# Fitting a nanobody to an L7Ae-family ribosomal protein

An arginine projects from a helix of the target, offering a positive charge, hydrogen-bond donors and a long stem to pack against. It belongs to a Eubacteriales protein of the ribosomal L7Ae/L30e/S12e/Gadd45 family, and the binder is a 120-residue nanobody.

Target sequence: MNFLSTLGLCRKSGRLIHGFDPVCEELKNPKSKIAGVILASDVSEKTQKEMRFFCDKYSALLSQCDCTMDEIKSVLGKRTGVLAVLDEGLYASLTGEHKGK

Starting nanobody: QVQLQESGGGLVQPGGSLRLSCAASGFPISGNGMSWVRQAPGEGREWVSSINVWRGRTFYAKSVKGRFTIARDNVKNTLYLLMDSLKSDDTAVYYCAKGVTTIISLFDSWGQGTQVTVSS

Predicted complex (target, then binder):
């Protein structure tokens, strides 16, 4: 299953938050189940730096995928560059980045 | 003021083990996420592992999962990378960095690194 198919599964199963503001609001939640945050390949440098700040502050892993915002729109129906995944297994499937113990 | 100093590299045979250290000063590692990044000869830098503050979660690149362990000692303010079952592909300069991200361009500063060489 490729990145876009797995992303669709995340949305369908209720395991995805997308958009800069919604992701930042969820990062502030001390009981958040965010496994990690993924940026689209073509987000601006400003977006990268701002998300780095929030992810450092609230201790979330920040990654970037090879898919553009337009490719992500084809699955989610909305153009976005910021994705938060609420499941550790799905995050690992999307990124190849594995939780340790 | 933030300083990171890597050590513990060396020459080992395939299948061998090493423990890398990263002494941090100017900030407490207990309150910050930390990462290891490596650069093989002639290659770009590659994220290896991270440890976050919240819940103490650890993360590993696919290429090192099951062989490497990231750990920290808050009393000594030191980050570790325990490397087992080393392969020739692990030959690289290893850097530690402040932050929990796989996006290399977002790390602000690098130490000199420590060389790990795995050869038969």
């Amino acid at each position: 299953m490729n990145f876009l198919s797995t992303l669709g599964l995340c949305r369908k199963s209720g395991r995805l938050i997308h958009g800069f503001d919604p992701v930042c609001e969820e990062l502030k939640n001390p009981k958040s189940k965010i496994a990690g945050v993924i940026l689209a390949s073509d987000v601006s440098e400003k977006t990268q730096k701002e998300m780095r700040f929030f992810c450092d502050k609230y201790s979330a892993l920040l990654s970037q995928c090879d898919c553009t915002m337009d490719e992500i729109k084809s699955v989610l129906g909305k153009r976005t560059g910021v994705l938060a995944v609420l499941d550790e297994g799905l995050y690992a499937s999307l990124t190849g980045e594995h939780k340790g113990k | 003021q933030v300083q990171l100093q890597e050590s513990g590299g060396g020459l080992v045979q395939p299948g061998g083990s090493l423990r890398l250290s990263c002494a941090a000063s100017g900030f407490p590692i207990s309150g910050n996420g930390m990462s290891w990044v490596r650069q093989a000869p002639g290659e770009g830098r590659e994220w290896v592992s991270s440890i976050n503050v919240w819940r103490g979660r650890t993360f590993y690149a696919k290429s090192v999962k099951g062989r490497f362990t990231i750990a920290r000692d808050n009393v000594k303010n030191t980050l570790y990378l325990l490397m087992d079952s080393l392969k020739s592909d692990d030959t690289a300069v290893y850097y530690c960095a402040k932050g929990v991200t796989t996006i290399i361009s977002l790390f602000d500063s690098w130490g000199q690194g420590t060389q790990v060489t795995v050869s038969s």

Every structure and outcome here is a computed view of the interface, not a laboratory measurement. Numbering is sequential along each chain and follows no antibody scheme.

At the start, binder K98 and L106 hydrogen-bond through their backbones to that arginine, target R52. CDR3 residues 100 to 103 run along target L61 to Q64, where a loop becomes a strand, and CDR2 meets target S59 and L61. Each round makes substitutions in the best design so far, the incumbent.

## Round 1: F59L

Against the incumbent, the F59L variant is predicted to bind more weakly. Binder F59, in CDR2, rests on target L61, and with leucine there the complex has no reliable pose. The broad aromatic ring may provide packing that leucine cannot, though there are no trustworthy new contacts to compare. F59 stays.

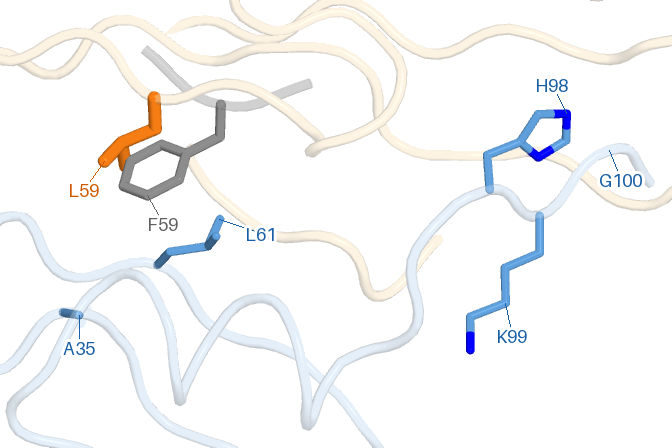
F59L near target A35, L61 and H98, with the old side chain gray, the new one orange and target residues blue. Only one of the repeated predictions is pictured each time, with dashes for its possible hydrogen bonds; the text counts only contacts that most of the models share.

## Round 2: V100L and T102M

According to the prediction, V100L with T102M makes the binder better at holding the target. In CDR3, L100 gives up valine's backbone bond to target L62 but spreads its packing from target L61 to S59 and A60. M102 keeps its own backbone pairing with target L62 and trades threonine's contacts with target E97 for packing against L61, S63 and T95.

Broader nonpolar coverage plausibly explains the gain, although neither substitution can be credited alone. Both carry forward.

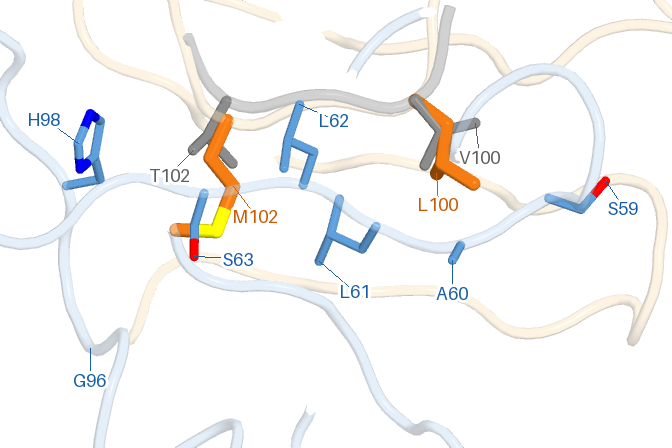
V100L and T102M beside target S59, A60, L61, L62 and S63.

## Round 3: N52G

Checked in silico, N52G looks like an upgrade. The CDR2 asparagine hydrogen-bonds to the backbone of target S59, whereas glycine only grazes that residue. Binder V53 now makes a backbone bond to target S59, framework W47 reaches target L61, and binder W54 shifts its packing from target S59 to Y58. Removing the side chain may let these neighbours settle, at the price of the salt bridge from binder R57 to target E88. G52 is kept.

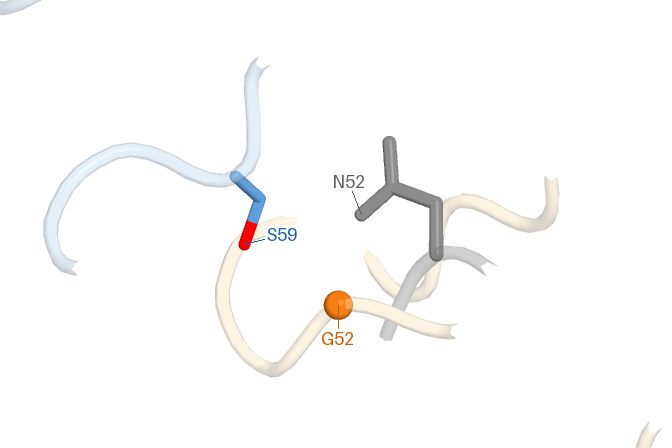
N52G beside target S59.

## Round 4: G33I and G52Y

G33I with G52Y gives a far worse predicted binder. Binder G33, in CDR1, has no consistent target contact, and G52 only brushes target S59. With both enlarged, no convincing pose emerges. Crowding is a reasonable guess, but either position could be responsible. Both glycines stay.

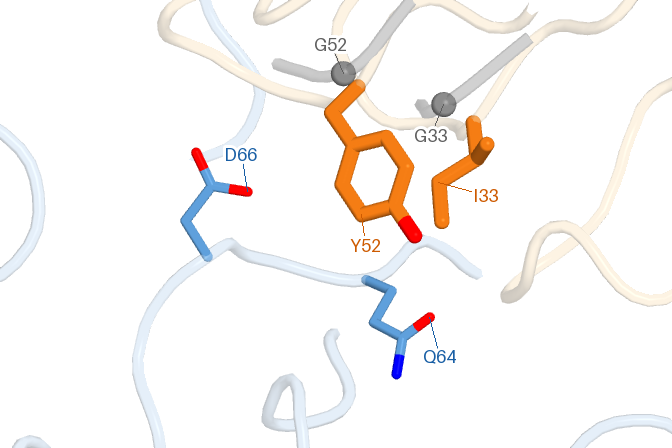
G33I and G52Y, with the old binder laid onto the new pose and target Q64 and D66 drawn.

## Round 5: T101M

Once T101M is introduced, the modelled binder becomes much weaker. This CDR3 threonine hydrogen-bonds to the backbone of target L62. Methionine lies against target R52 and L62 but has no hydroxyl to make that bond. Target R52 also loses its bond to the binder's K98 backbone and its packing with binder L106. The new nonpolar contact apparently cannot repay these losses, and T101 stays.

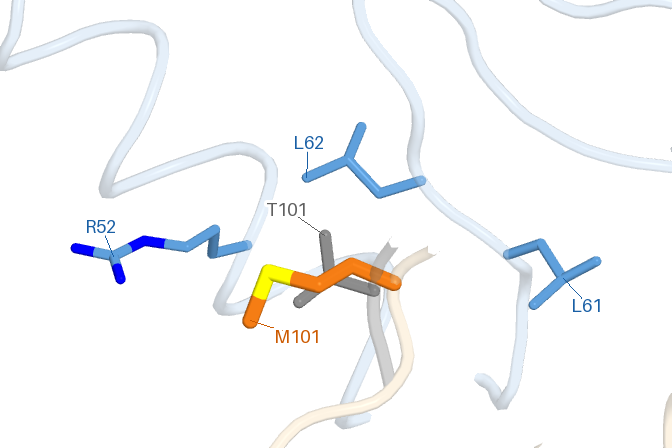
T101M with target R52, L61 and L62.

## Round 6: G33A

The G33A variant and the incumbent are predicted to bind about equally. The added methyl just reaches target D56, where glycine has no steady contact, and binder R57 and F59 pick up packing on target S59. There seems to be room for alanine but no clear benefit, so the incumbent stands.

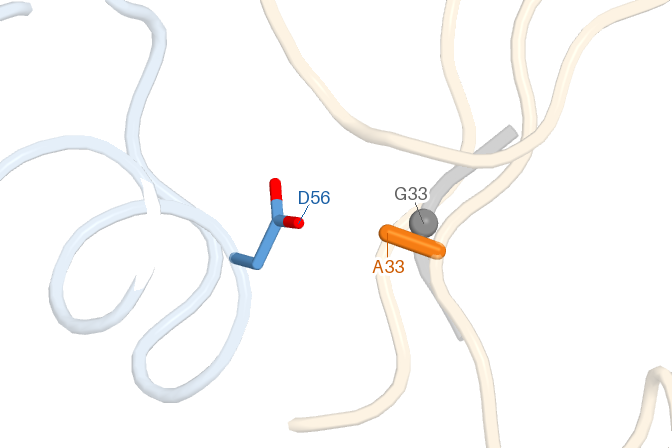
G33A beside target D56.

## Round 7: T101L and M102L

The prediction has T101L with M102L making the binder far worse at holding the target. L101 packs against target R52 and L62 without threonine's hydrogen bond. L102 preserves the backbone pairing with target L62 but exchanges target T95 for Y91 and H98. Binder K98 again loses its bond to target R52. The resemblance to round 5 points to position 101, though M102L may contribute. Neither is kept.

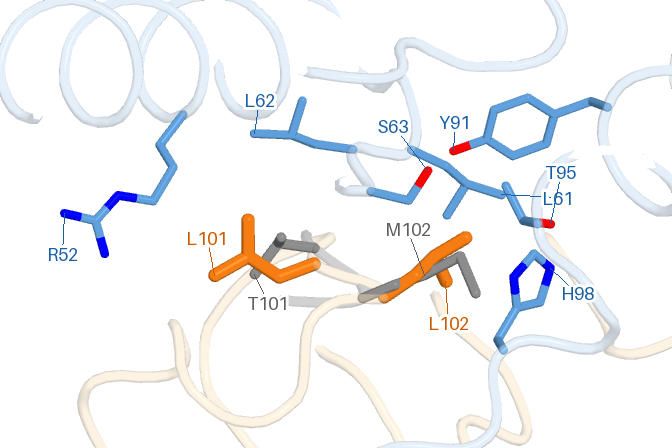
T101L and M102L with target R52, L62, Y91, T95 and H98.

## Round 8: T101V

In silico, T101V looks like a large downgrade. Valine is nearly threonine's shape, with a methyl in place of the hydroxyl, so this comparison largely separates chemistry from size. It touches target R52 but loses the bond to the target L62 backbone, while binder I103 and L106 shed some packing. The natural inference is that the hydroxyl itself matters, probably by pinning CDR3 to the strand. T101 remains.

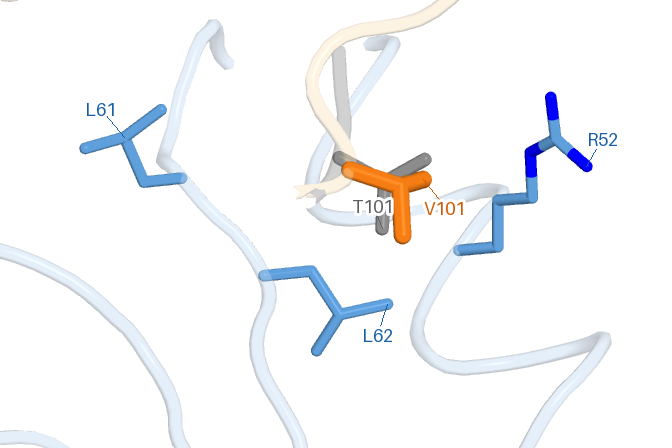
T101V with target R52, L61 and L62.

## Round 9: I103L and L106E

I103L plus L106E yields a much worse binder in the computation. L103 meets the same target residues as isoleucine: L62, S63 and Q64. Further along CDR3, E106 gains a salt bridge to target R52 but forfeits leucine's packing on target Q48 and R52, and binder K98 loses its bond to that arginine. Suspicion falls on L106E, since an exposed charge pair need not repay lost nonpolar contact, but the substitutions are not separated. Both are dropped.

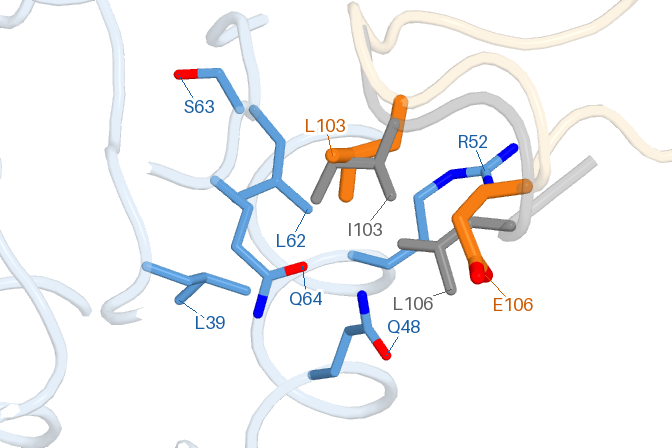
I103L and L106E with target Q48, R52, L62, S63 and Q64.

## Round 10: G33A and V53P

With G33A and V53P introduced, the nanobody becomes a tighter predicted binder. A33 now sits against target D56. In CDR2, P53 replaces valine's backbone bond to target S59 with packing on target K57. Binder F59 extends onto target S59 and A60, while binder W54 lets go of target P30, Y58 and S59.

Since G33A alone is neutral, the gain seems to need proline, by itself or together with alanine, perhaps because its ring restrains the loop. Both enter the incumbent.

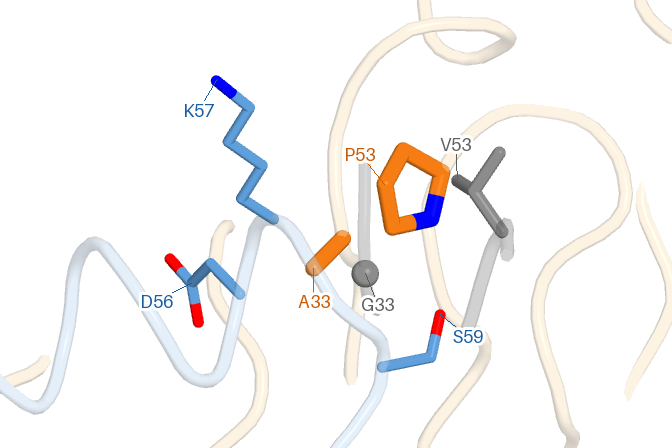
G33A and V53P with target D56, K57 and S59.

## Round 11: F107L

Set against the incumbent, the F107L variant is expected to bind more tightly. Both side chains only skim target R52, so the direct contact explains little. Next door, however, binder D108 gains a salt bridge to that arginine. Binder T101 also adds packing on target L62, and the binder's R57 backbone bonds to target S59. The benefit is probably indirect, through a reseating of CDR3. L107 is kept.

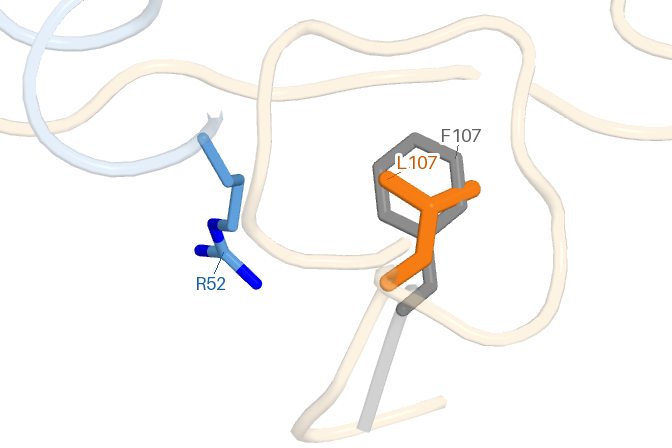
F107L beside target R52.

## Round 12: A33Y

According to the prediction, A33Y leaves the binder far worse at holding the target. Alanine fits against target D56, whereas the tyrosine variant cannot be placed with confidence. A space that accepts a methyl is probably too shallow for a phenol ring. A33 stays.

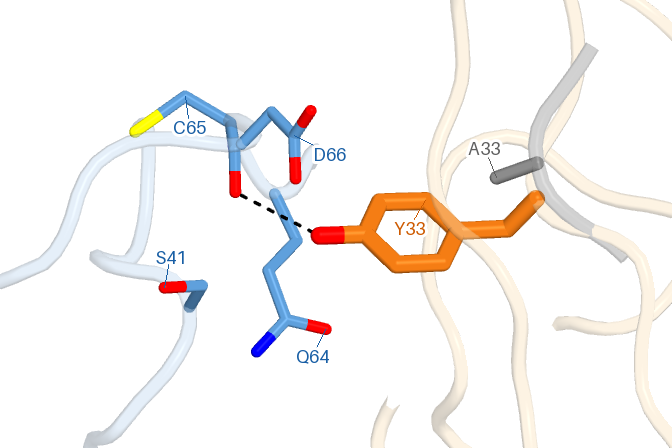
A33Y, with the old binder laid onto the new pose and target S41, Q64, C65 and D66 drawn.

## Round 13: A33V

Checked computationally, A33V looks like a severe downgrade. Alanine's contact with target D56 again gives way to an uncertain pose. Valine adds just two methyl groups, but they branch close to the backbone, which suggests a tight size limit and fits the isoleucine and tyrosine results. The incumbent is unchanged.

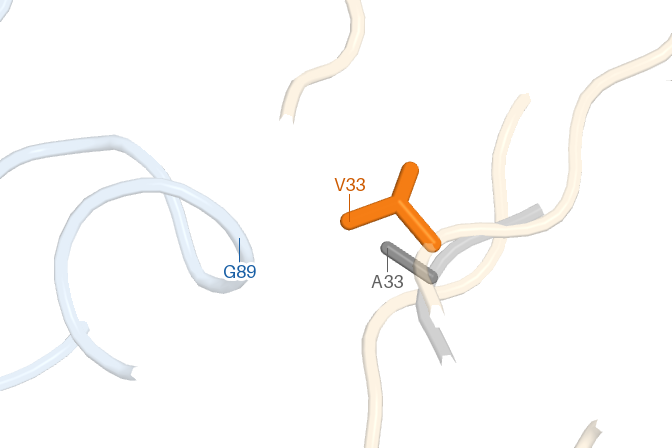
A33V, with the old binder laid onto the new pose and target G89 drawn.

## Round 14: G99N and I103S

G99N with I103S makes for a far worse modelled binder. Binder G99 lightly touches target R52 and D56, and asparagine adds packing and a hydrogen bond to the aspartate. S103 bonds to the backbone of target Q64 but packs only on S63, giving up isoleucine's packing on target L62 and Q64. Binder L100 also stops packing on target D56. The new hydrogen bonds may not offset the lost packing, though either substitution could be the cause. Neither is kept.

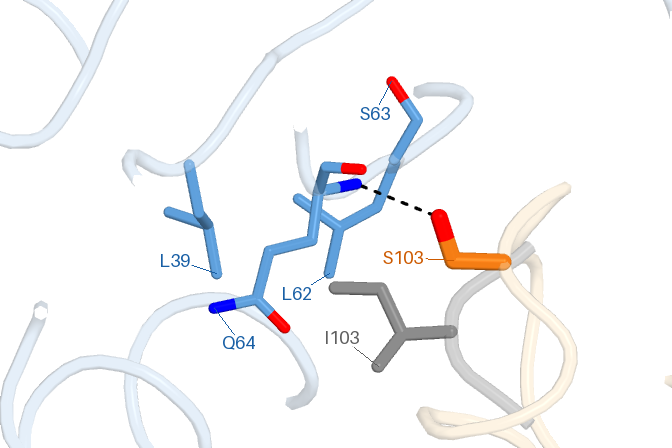
I103S with target L39, L62, S63 and Q64.

## Round 15: L100I

Once L100I is in place, predicted binding becomes weaker. Both isomers make a backbone bond to target D56 and lie against target D56, S59, A60 and L61, while binder R57 rearranges its contact with target S59. These contacts do not explain the loss, although isoleucine's earlier branch may fit less comfortably. L100 stays.

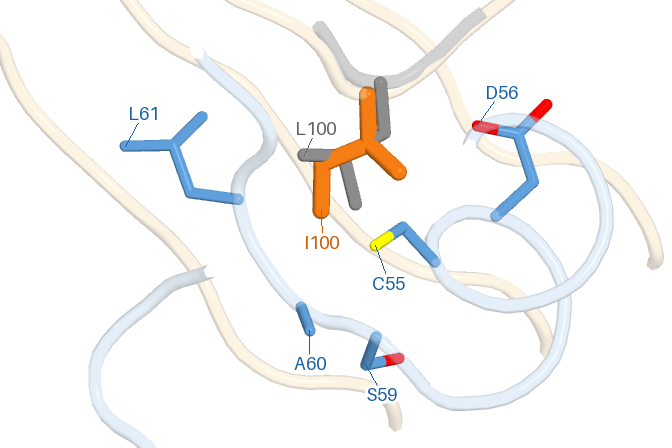
L100I with target D56, S59, A60 and L61.

## Round 16: T101M

Versus the present incumbent, the T101M variant is computed to bind much more weakly. Threonine now both packs on target L62 and bonds to its backbone, and this time methionine leaves no dependable pose. The preference for threonine, presumably for its hydroxyl, survives the intervening substitutions, and T101 is retained.

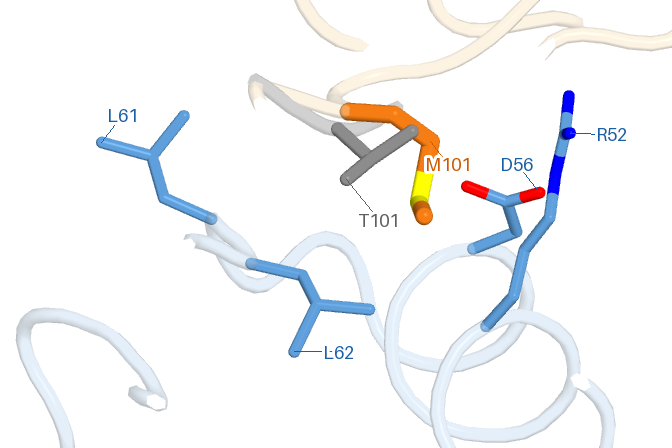
T101M with target R52, D56, L61 and L62.

## Round 17: G52D and R57K

By the prediction, G52D with R57K makes the binder no better or worse at holding the target. D52 packs against target S59 and hydrogen-bonds to it. K57 only grazes target I34 and S59, losing arginine's salt bridge to target E88 and its backbone bond to S59. Gains and losses within CDR2 may cancel, or both may be minor. The incumbent stands.

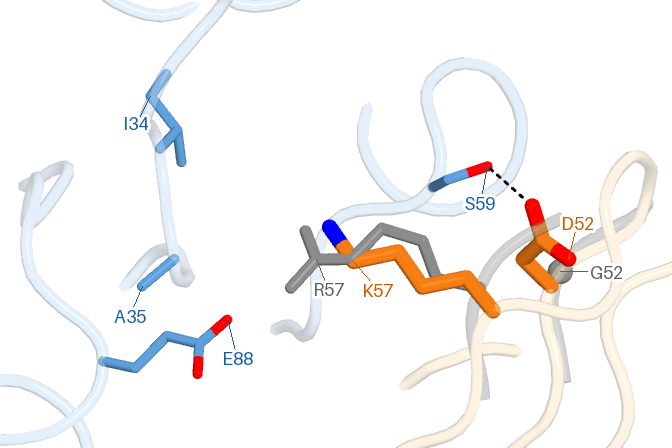
G52D and R57K with target I34, A35, S59 and E88.

## Round 18: L100R

In silico, L100R looks like a major downgrade. Leucine nestles against target D56, S59, A60 and L61, while arginine yields no credible pose. Despite the nearby aspartate, a long charged side chain seems ill suited to a niche that distinguishes even leucine from isoleucine. L100 stays.

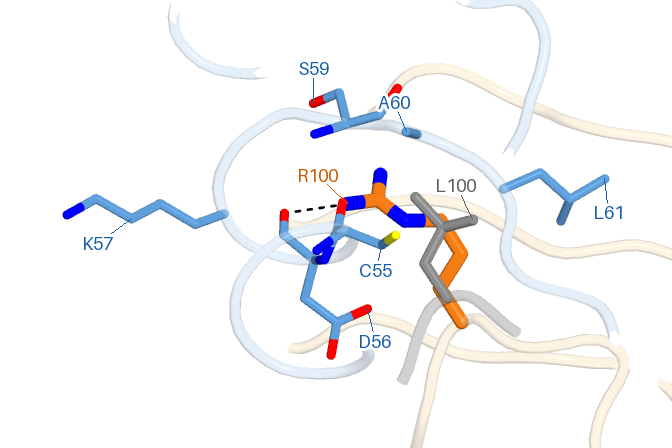
L100R with target C55, D56, K57, S59, A60 and L61.

## The final design

The best design is the one from round 11, carrying G33A, N52G, V53P, V100L, T102M and F107L. It is predicted to bind far better than the starting nanobody, and its interface is modelled with confidence.

Final sequence: QVQLQESGGGLVQPGGSLRLSCAASGFPISGNAMSWVRQAPGEGREWVSSIGPWRGRTFYAKSVKGRFTIARDNVKNTLYLLMDSLKSDDTAVYYCAKGLTMIISLLDSWGQGTQVTVSS

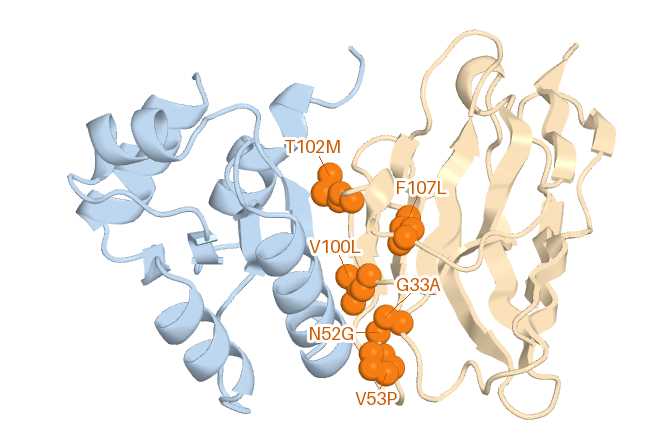
The final complex, with the target pale blue, the binder pale orange and side chains that differ from the start as orange spheres.

## What this target wants from a binder

The predictions favor a CDR3 laid along the target strand from L62 to Q64. Binder position 101 wants threonine, whose hydroxyl bonds to the target L62 backbone, while the backbone of binder 102 pairs with the same residue. Nonpolar side chains surround these bonds: leucine at 100, preferred over isoleucine and arginine, and methionine at 102 and isoleucine at 103, both supported only by paired substitutions.

Target R52 is best served by a combination of packing from binder L106, backbone bonds from K98 and L106, and a salt bridge from D108, which appears when 107 is leucine. Across target D56 to L61, the predictions favor phenylalanine at binder 59, proline at 53 together with alanine at 33, and glycine at 52, although aspartate is tolerated there alongside R57K.

They disfavor nonpolar replacements for binder T101, arginine at 100, and valine or bulkier side chains at 33. The paired substitutions also caution against trading packing at binder 103 or 106 for a polar bond, however attractive that bond looks on its own.